The site on this ATP-dependent zinc protease from Flavobacteriia posed a mixed chemical problem. Acidic and basic side chains lay among polar and greasy ones, spread over strands, loops and a helical stretch, so a binder had to cover nonpolar surface without leaving buried polar groups unpartnered. All structures and effects here came from a prediction model, and real binding may differ.

Target sequence: MAKKQKVTIGRVDEINLPEFGLESLSSKIDTGAALSAIHCHSIKVVEKDGHEELWFKLLDKKHPGYQNKYYKTTDFRERKIRNSFGQEQMRYSITTNVNVFGMTFPCEFTLADRDKMNYPCLIGRNMLKGRFIVDVTKKNLSVKKEN

Starting sequence of the 83-residue minibinder: MEEELLKELKELLKELGLDFQDGSGAEILAKKPDLYAEEVAKFYIERGRRYGEKHGKLDEEYEKKLKRAKEIMLEFIRRRREQ

Co-folded model of the target and the binder:
Amino acid sequence: MAKKQKVTIGRVDEINLPEFGLESLSSKIDTGAALSAIHCHSIKVVEKDGHEELWFKLLDKKHPGYQNKYYKTTDFRERKIRNSFGQEQMRYSITTNVNVFGMTFPCEFTLADRDKMNYPCLIGRNMLKGRFIVDVTKKNLSVKKEN
Amino acid sequence: MEEELLKELKELLKELGLDFQDGSGAEILAKKPDLYAEEVAKFYIERGRRYGEKHGKLDEEYEKKLKRAKEIMLEFIRRRREQ
Repeated sequence: MAKKQKVTIGRVDEINLPEFGLESLSSKIDTGAALSAIHCHSIKVVEKDGHEELWFKLLDKKHPGYQNKYYKTTDFRERKIRNSFGQEQMRYSITTNVNVFGMTFPCEFTLADRDKMNYPCLIGRNMLKGRFIVDVTKKNLSVKKEN
Repeated sequence: MEEELLKELKELLKELGLDFQDGSGAEILAKKPDLYAEEVAKFYIERGRRYGEKHGKLDEEYEKKLKRAKEIMLEFIRRRREQ
């Protein structure tokens, strides 16, 4: 059975999240993480009419695509995230479309307030599996060069 | 004609719980149809169905809206492939 060729991705790149109108979202590739993550400034669950709705503000004022508004969805999950010290914490996650290397596909992202992170987005194994091979000597391979 | 389809898609995405806020997703999908894969359209429809079930809206009229939204998304993809 012929296998689809995987795309090479470096240690960092930029991705697009079209459902939020976010382009060139700076991202660190993290093969040690099972799930991808996006920095969120504010995250809360609001109960409405017998169901829960997740409210979140993507990124913060440091990012050029920040819109300082609550996004809202009922389509979210709760995930347990274990750190390197064995401690568990709970995070909410959403699934949203990712565009990168001319490909568009849905991917799950945990939401975290990571105010002082150098990269607002972490790309974990859930995005990499079946799609990418990581070359740690490269970066920004998806970024188009002018001329 | 594409402006009419975009208007319709914006309303459908809101009604189907597929818009995180304000219809901006529909504009992006229409303006950048190479961001549409058939897999993405299927994902939107699956999410729209979950929304309908969760909110007690999943009836014959709602299913027609899901089908119509899928048709519009696939039409934007088809137009891109023909260019």

## Variant 1: Asp19 and Phe20

Consider the binder swaps aspartate 19 to asparagine and phenylalanine 20 to isoleucine, which together improved predicted binding. Loop position 19 made no lasting contact either way. Isoleucine kept the target's Phe20 and Tyr71 but gave up Glu19, Phe56, Thr73 and a backbone hydrogen bond to Lys72. Removing a negative charge may have suited the acidic target Glu19, but neither swap was tested alone. Both entered the parent sequence, the best design so far.

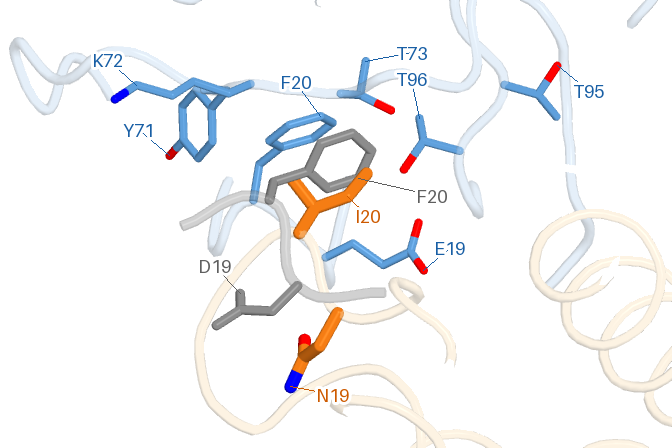
Binder aspartate 19 to asparagine and phenylalanine 20 to isoleucine near target Glu19, Phe20 and Tyr71, with old side chains gray, new ones orange and target residues blue. Throughout, dashed lines are the polar contacts of just the one model drawn; the text goes by what most predictions agree on, which may be fewer bonds.

## Variant 2: Asp22

Computed for aspartate 22 to lysine: essentially unaltered binding. Neither side chain in this binder loop engaged the target steadily, which probably explains why reversing the charge mattered so little. Asp22 stayed.

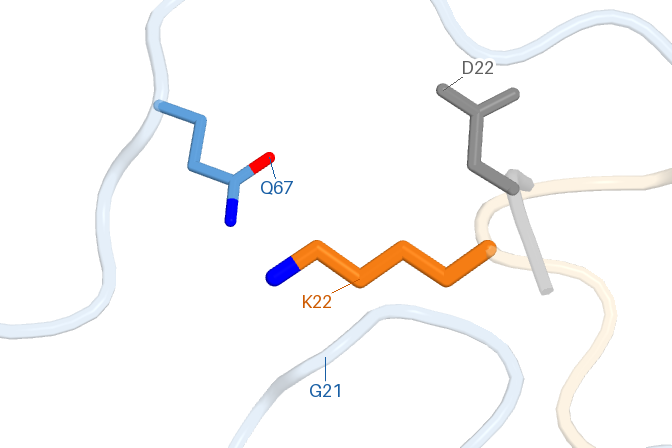
Binder aspartate 22 to lysine, with target Gly21 and Gln67.

## Variant 3: Leu29

The predicted binding call for leucine 29 to valine was a gain. Neither residue, in the binder's second helix, held a contact with the target, but binder Ile20 and Tyr44 now rested against target Glu19. The smaller side chain may have let its neighbours settle differently. Val29 joined the parent sequence.

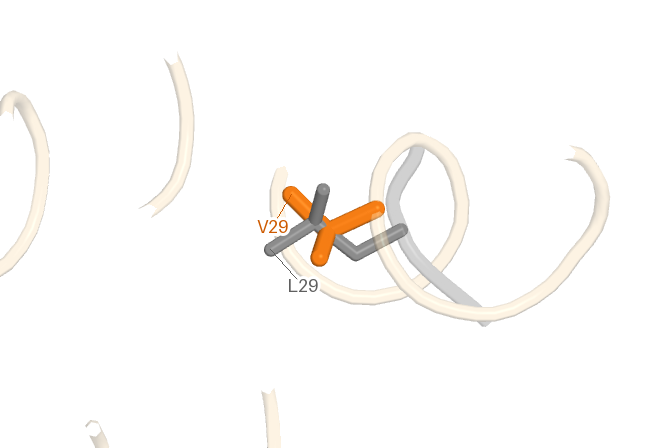
Binder leucine 29 to valine, with no target residue close enough to draw.

## Variant 4: Leu18

Consider leucine 18 to alanine, which strengthened modelled binding. Leucine had no stable target contact, and alanine only grazed target Glu19. However, binder Gln21 gained a hydrogen bond to the Glu19 backbone and contact with target Tyr71, while binder Ile28 reached Glu19. Trimming the side chain plausibly let this loop sit closer. Ala18 was carried forward.

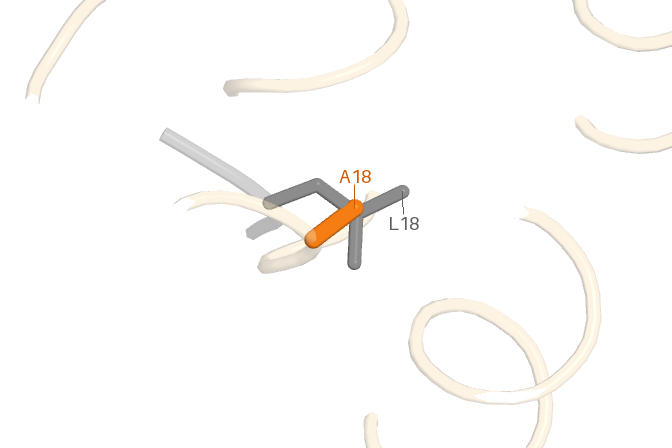
Binder leucine 18 to alanine, with no target residue near enough to show.

## Variant 5: Phe43

Computed for phenylalanine 43 to histidine: weaker binding. From the binder's third helix, phenylalanine had covered the target strand residues Thr95, Asn97 and Pro106. Histidine lost Asn97, suggesting that a smaller, more polar ring fitted this patch less well. Phe43 stayed.

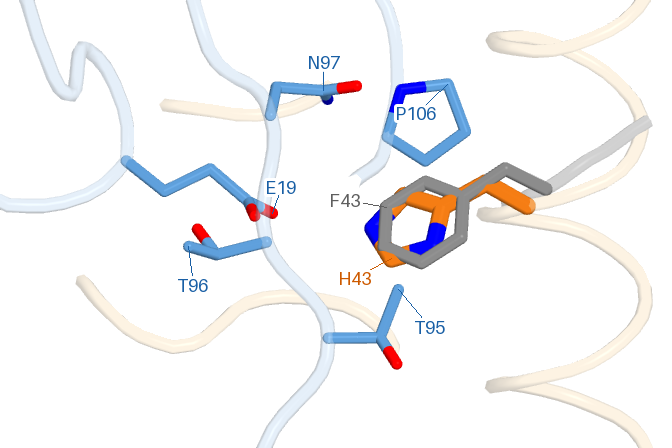
Binder phenylalanine 43 to histidine beside target Thr95, Asn97 and Pro106.

## Variant 6: Leu35 and His55

The predicted call for leucine 35 to tryptophan with histidine 55 to glutamine was no real change. Tryptophan extended the loop's contact from target Lys4 to Ala2 and Lys3, and glutamine preserved the hydrogen bond to target His51. Binder Ile28 lost target Glu19 and binder Tyr36 lost Lys4, perhaps offsetting the added surface. Neither swap was kept.

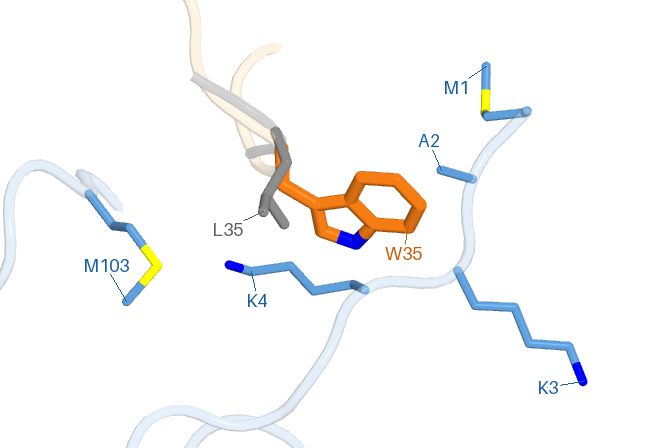
Binder leucine 35 to tryptophan near target Ala2, Lys3 and Lys4.

## Variant 7: Phe43 and Arg50

Consider phenylalanine 43 to leucine with arginine 50 to glutamine, which worsened predicted binding. Leucine missed target Asn97, while glutamine still touched target Asp75 but could not form arginine's salt bridge. Binder Tyr36 also lost target Lys4. Either swap could have contributed, and both were dropped.

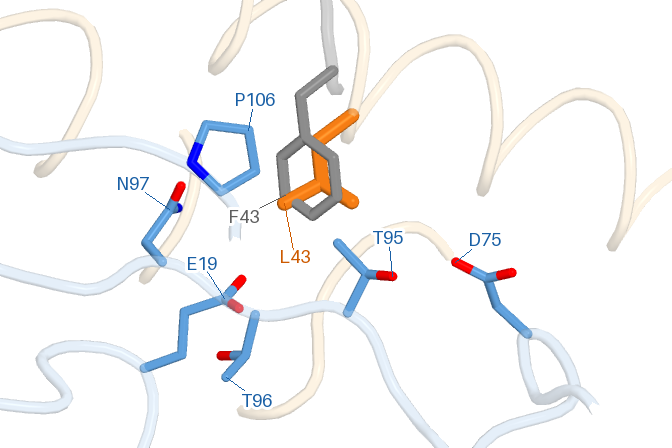
Binder phenylalanine 43 to leucine near target Thr95, Asn97 and Pro106.

## Variant 8: Leu35

Computed for leucine 35 to phenylalanine: much the same binding. The ring leaned on target Lys4 just as leucine had, so extra bulk apparently offered nothing here. The parent sequence kept Leu35.

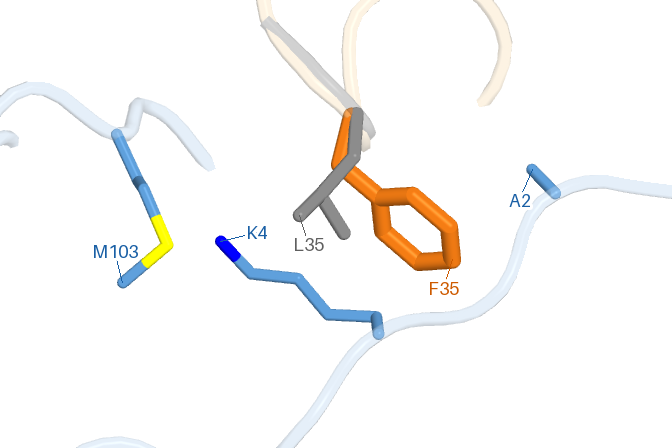
Binder leucine 35 to phenylalanine, with target Ala2, Lys4 and Met103.

## Variant 9: Lys32 and Phe43

The modelled binding call for lysine 32 to glutamine with phenylalanine 43 to serine was a loss. Loop position 32 stayed clear of the target, while serine retained only target Pro106. Binder Asp34 also lost target Met103, and binder Arg47 its salt bridge to target Asp75. The tiny serine was the likelier cause, though it was not isolated. Neither swap was retained.

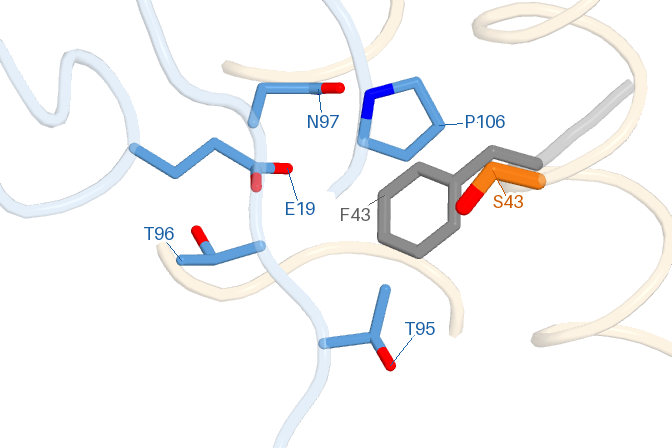
Binder phenylalanine 43 to serine facing target Thr95, Asn97 and Pro106.

## Variant 10: Tyr36 and Phe43

Consider tyrosine 36 to asparagine with phenylalanine 43 to tryptophan, which sharply weakened predicted binding. The loop tyrosine had spanned target Lys4, Met103, Phe105 and Arg131, whereas asparagine merely brushed Met103 and Thr104. Tryptophan, despite its size, missed target Asn97, and binder Glu39 lost its salt bridge to Arg131. The swaps' shares could not be separated, and both were discarded.

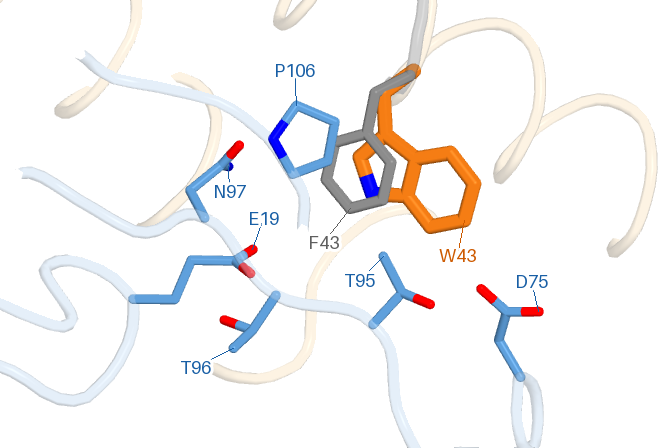
Binder phenylalanine 43 to tryptophan near target Thr95, Asn97 and Pro106.

## Variant 11: Ser24

Computed for serine 24 to leucine: about the same binding. Leucine, in the second helix, turned a glancing touch on target Glu19 into fuller contact, while binder Tyr36 lost target Lys4. A greasy side chain offers a carboxylate no polar partner, which may have limited the benefit. Ser24 remained.

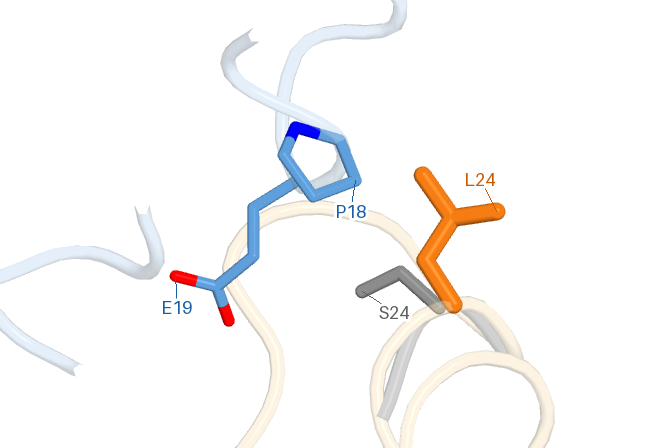
Binder serine 24 to leucine beside target Pro18 and Glu19.

## Variant 12: Tyr36 and Arg47

The predicted call for tyrosine 36 to phenylalanine with arginine 47 to methionine was a large loss. Phenylalanine kept target Lys4 and Met103 but not Phe105 or Arg131. Arginine, in the third helix, had formed salt bridges to target Glu19 and Asp75 and a hydrogen bond to the Thr95 backbone; methionine only lay against Asp75. Losing that network probably hurt, although the missing tyrosine hydroxyl may have mattered too. The parent sequence stood.

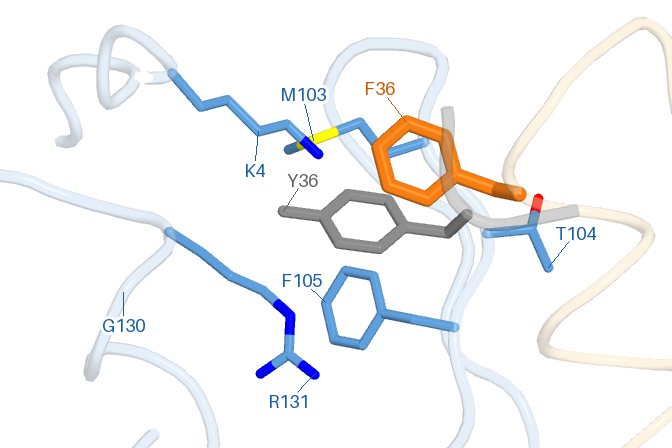
Binder tyrosine 36 to phenylalanine among target Lys4, Met103, Phe105 and Arg131.

## Variant 13: Ile28 and Lys54

Consider isoleucine 28 to tyrosine with lysine 54 to arginine, which reduced expected binding. Tyrosine kept target Pro18 but lost Glu19. Arginine preserved lysine's hold on target Thr74, adding another hydrogen bond there and a salt bridge to Asp75. A poorly fitting tyrosine may have outweighed those additions, but neither swap was tried alone, and neither was kept.

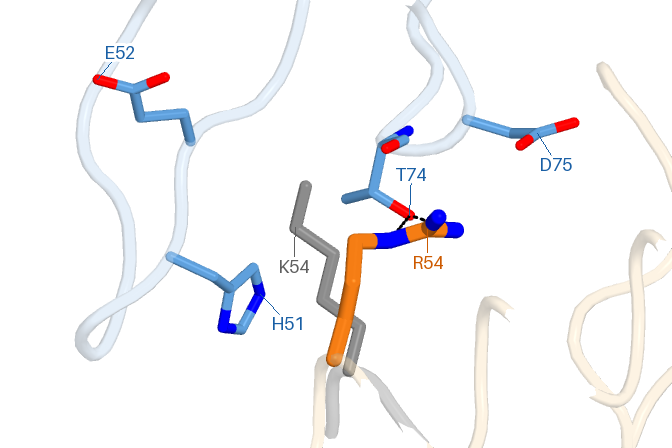
Binder lysine 54 to arginine near target Thr74 and Asp75.

## Variant 14: Asp34

Computed for aspartate 34 to glutamine: far weaker binding. Aspartate had touched target Met103 and hydrogen-bonded to the Thr104 backbone, while the longer, neutral glutamine held no contact. Binder Gln21 and Leu35 lost contacts too, suggesting that the short acid helped position the binder as a whole. Asp34 stayed.

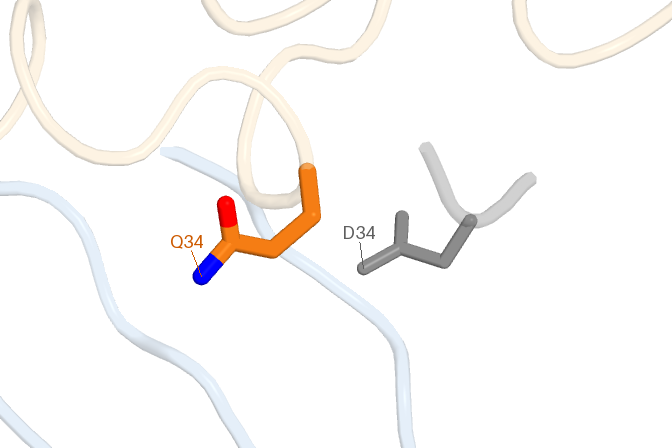
Binder aspartate 34 to glutamine, with the old binder laid onto the new pose and no target residue close enough to draw.

## Variant 15: Phe43

The predicted call for phenylalanine 43 to leucine on its own was a loss. Target Asn97 again fell out of contact, binder Leu35 and Tyr36 left target Lys4, and binder Arg50 came near the like-charged target Arg77. Leucine was thus costly by itself, leaving the role of Arg50 in variant 7 unresolved. Phe43 remained.

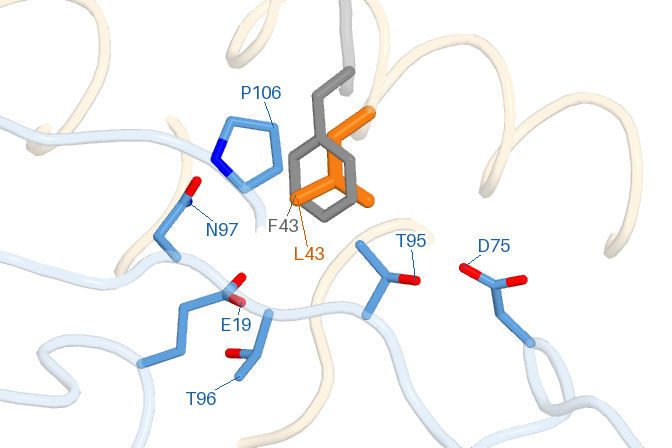
Binder phenylalanine 43 to leucine, with target Thr95, Asn97 and Pro106.

## Variant 16: Tyr44

Consider tyrosine 44 to leucine, which greatly worsened modelled binding. From the third helix, tyrosine had hydrogen-bonded to target Glu19 and Asn97; leucine hardly reached either. Binder Gln21, Ser24 and Ile28 gained contacts with those residues, but these apparently could not replace the ring and its hydroxyl. Tyr44 stayed.

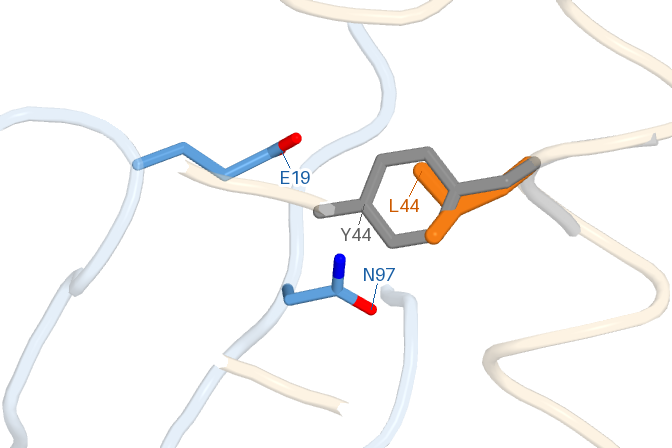
Binder tyrosine 44 to leucine beside target Glu19 and Asn97.

## What the target wants

The best design was variant 4, carrying Ala18, Asn19, Ile20 and Val29. It was predicted to bind far better than the start, with a confidently modelled interface.

Final sequence: MEEELLKELKELLKELGANIQDGSGAEIVAKKPDLYAEEVAKFYIERGRRYGEKHGKLDEEYEKKLKRAKEIMLEFIRRRREQ

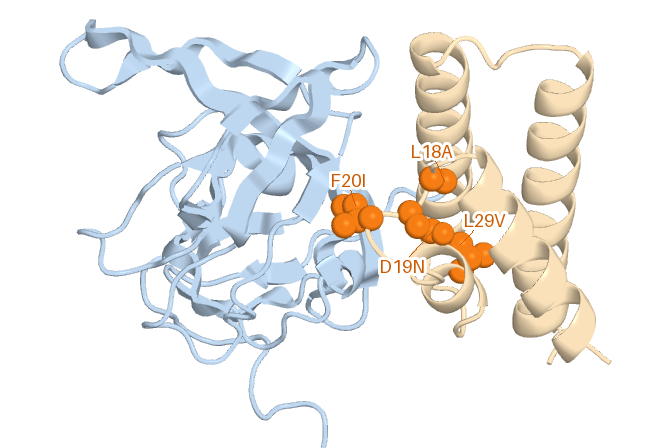
The final complex, with the target pale blue, the binder pale orange and side chains that differ from the start as orange spheres.

The predictions favored a short acid at binder position 34 against the target Thr104 backbone, phenylalanine at 43 over target Thr95, Asn97 and Pro106, and tyrosine at 44 bonding to target Glu19 and Asn97. Every replacement at 43, larger or smaller, lost Asn97. Paired swaps gave less direct support to binder Tyr36 across the target Met103 and Phe105 patch, Arg47 between the target's acidic Glu19 and Asp75, and Ile28 against target Pro18 and Glu19.

The predicted gains came from the binder's 18 to 20 loop and position 29, where smaller or uncharged side chains were favored. Added bulk at 24 or 35 and charge reversal at 22 brought no computed benefit. The predictions argued against lengthening and neutralizing Asp34, reshaping Phe43, or putting purely greasy side chains in place of the polar groups that met target Glu19, Asp75 and Asn97.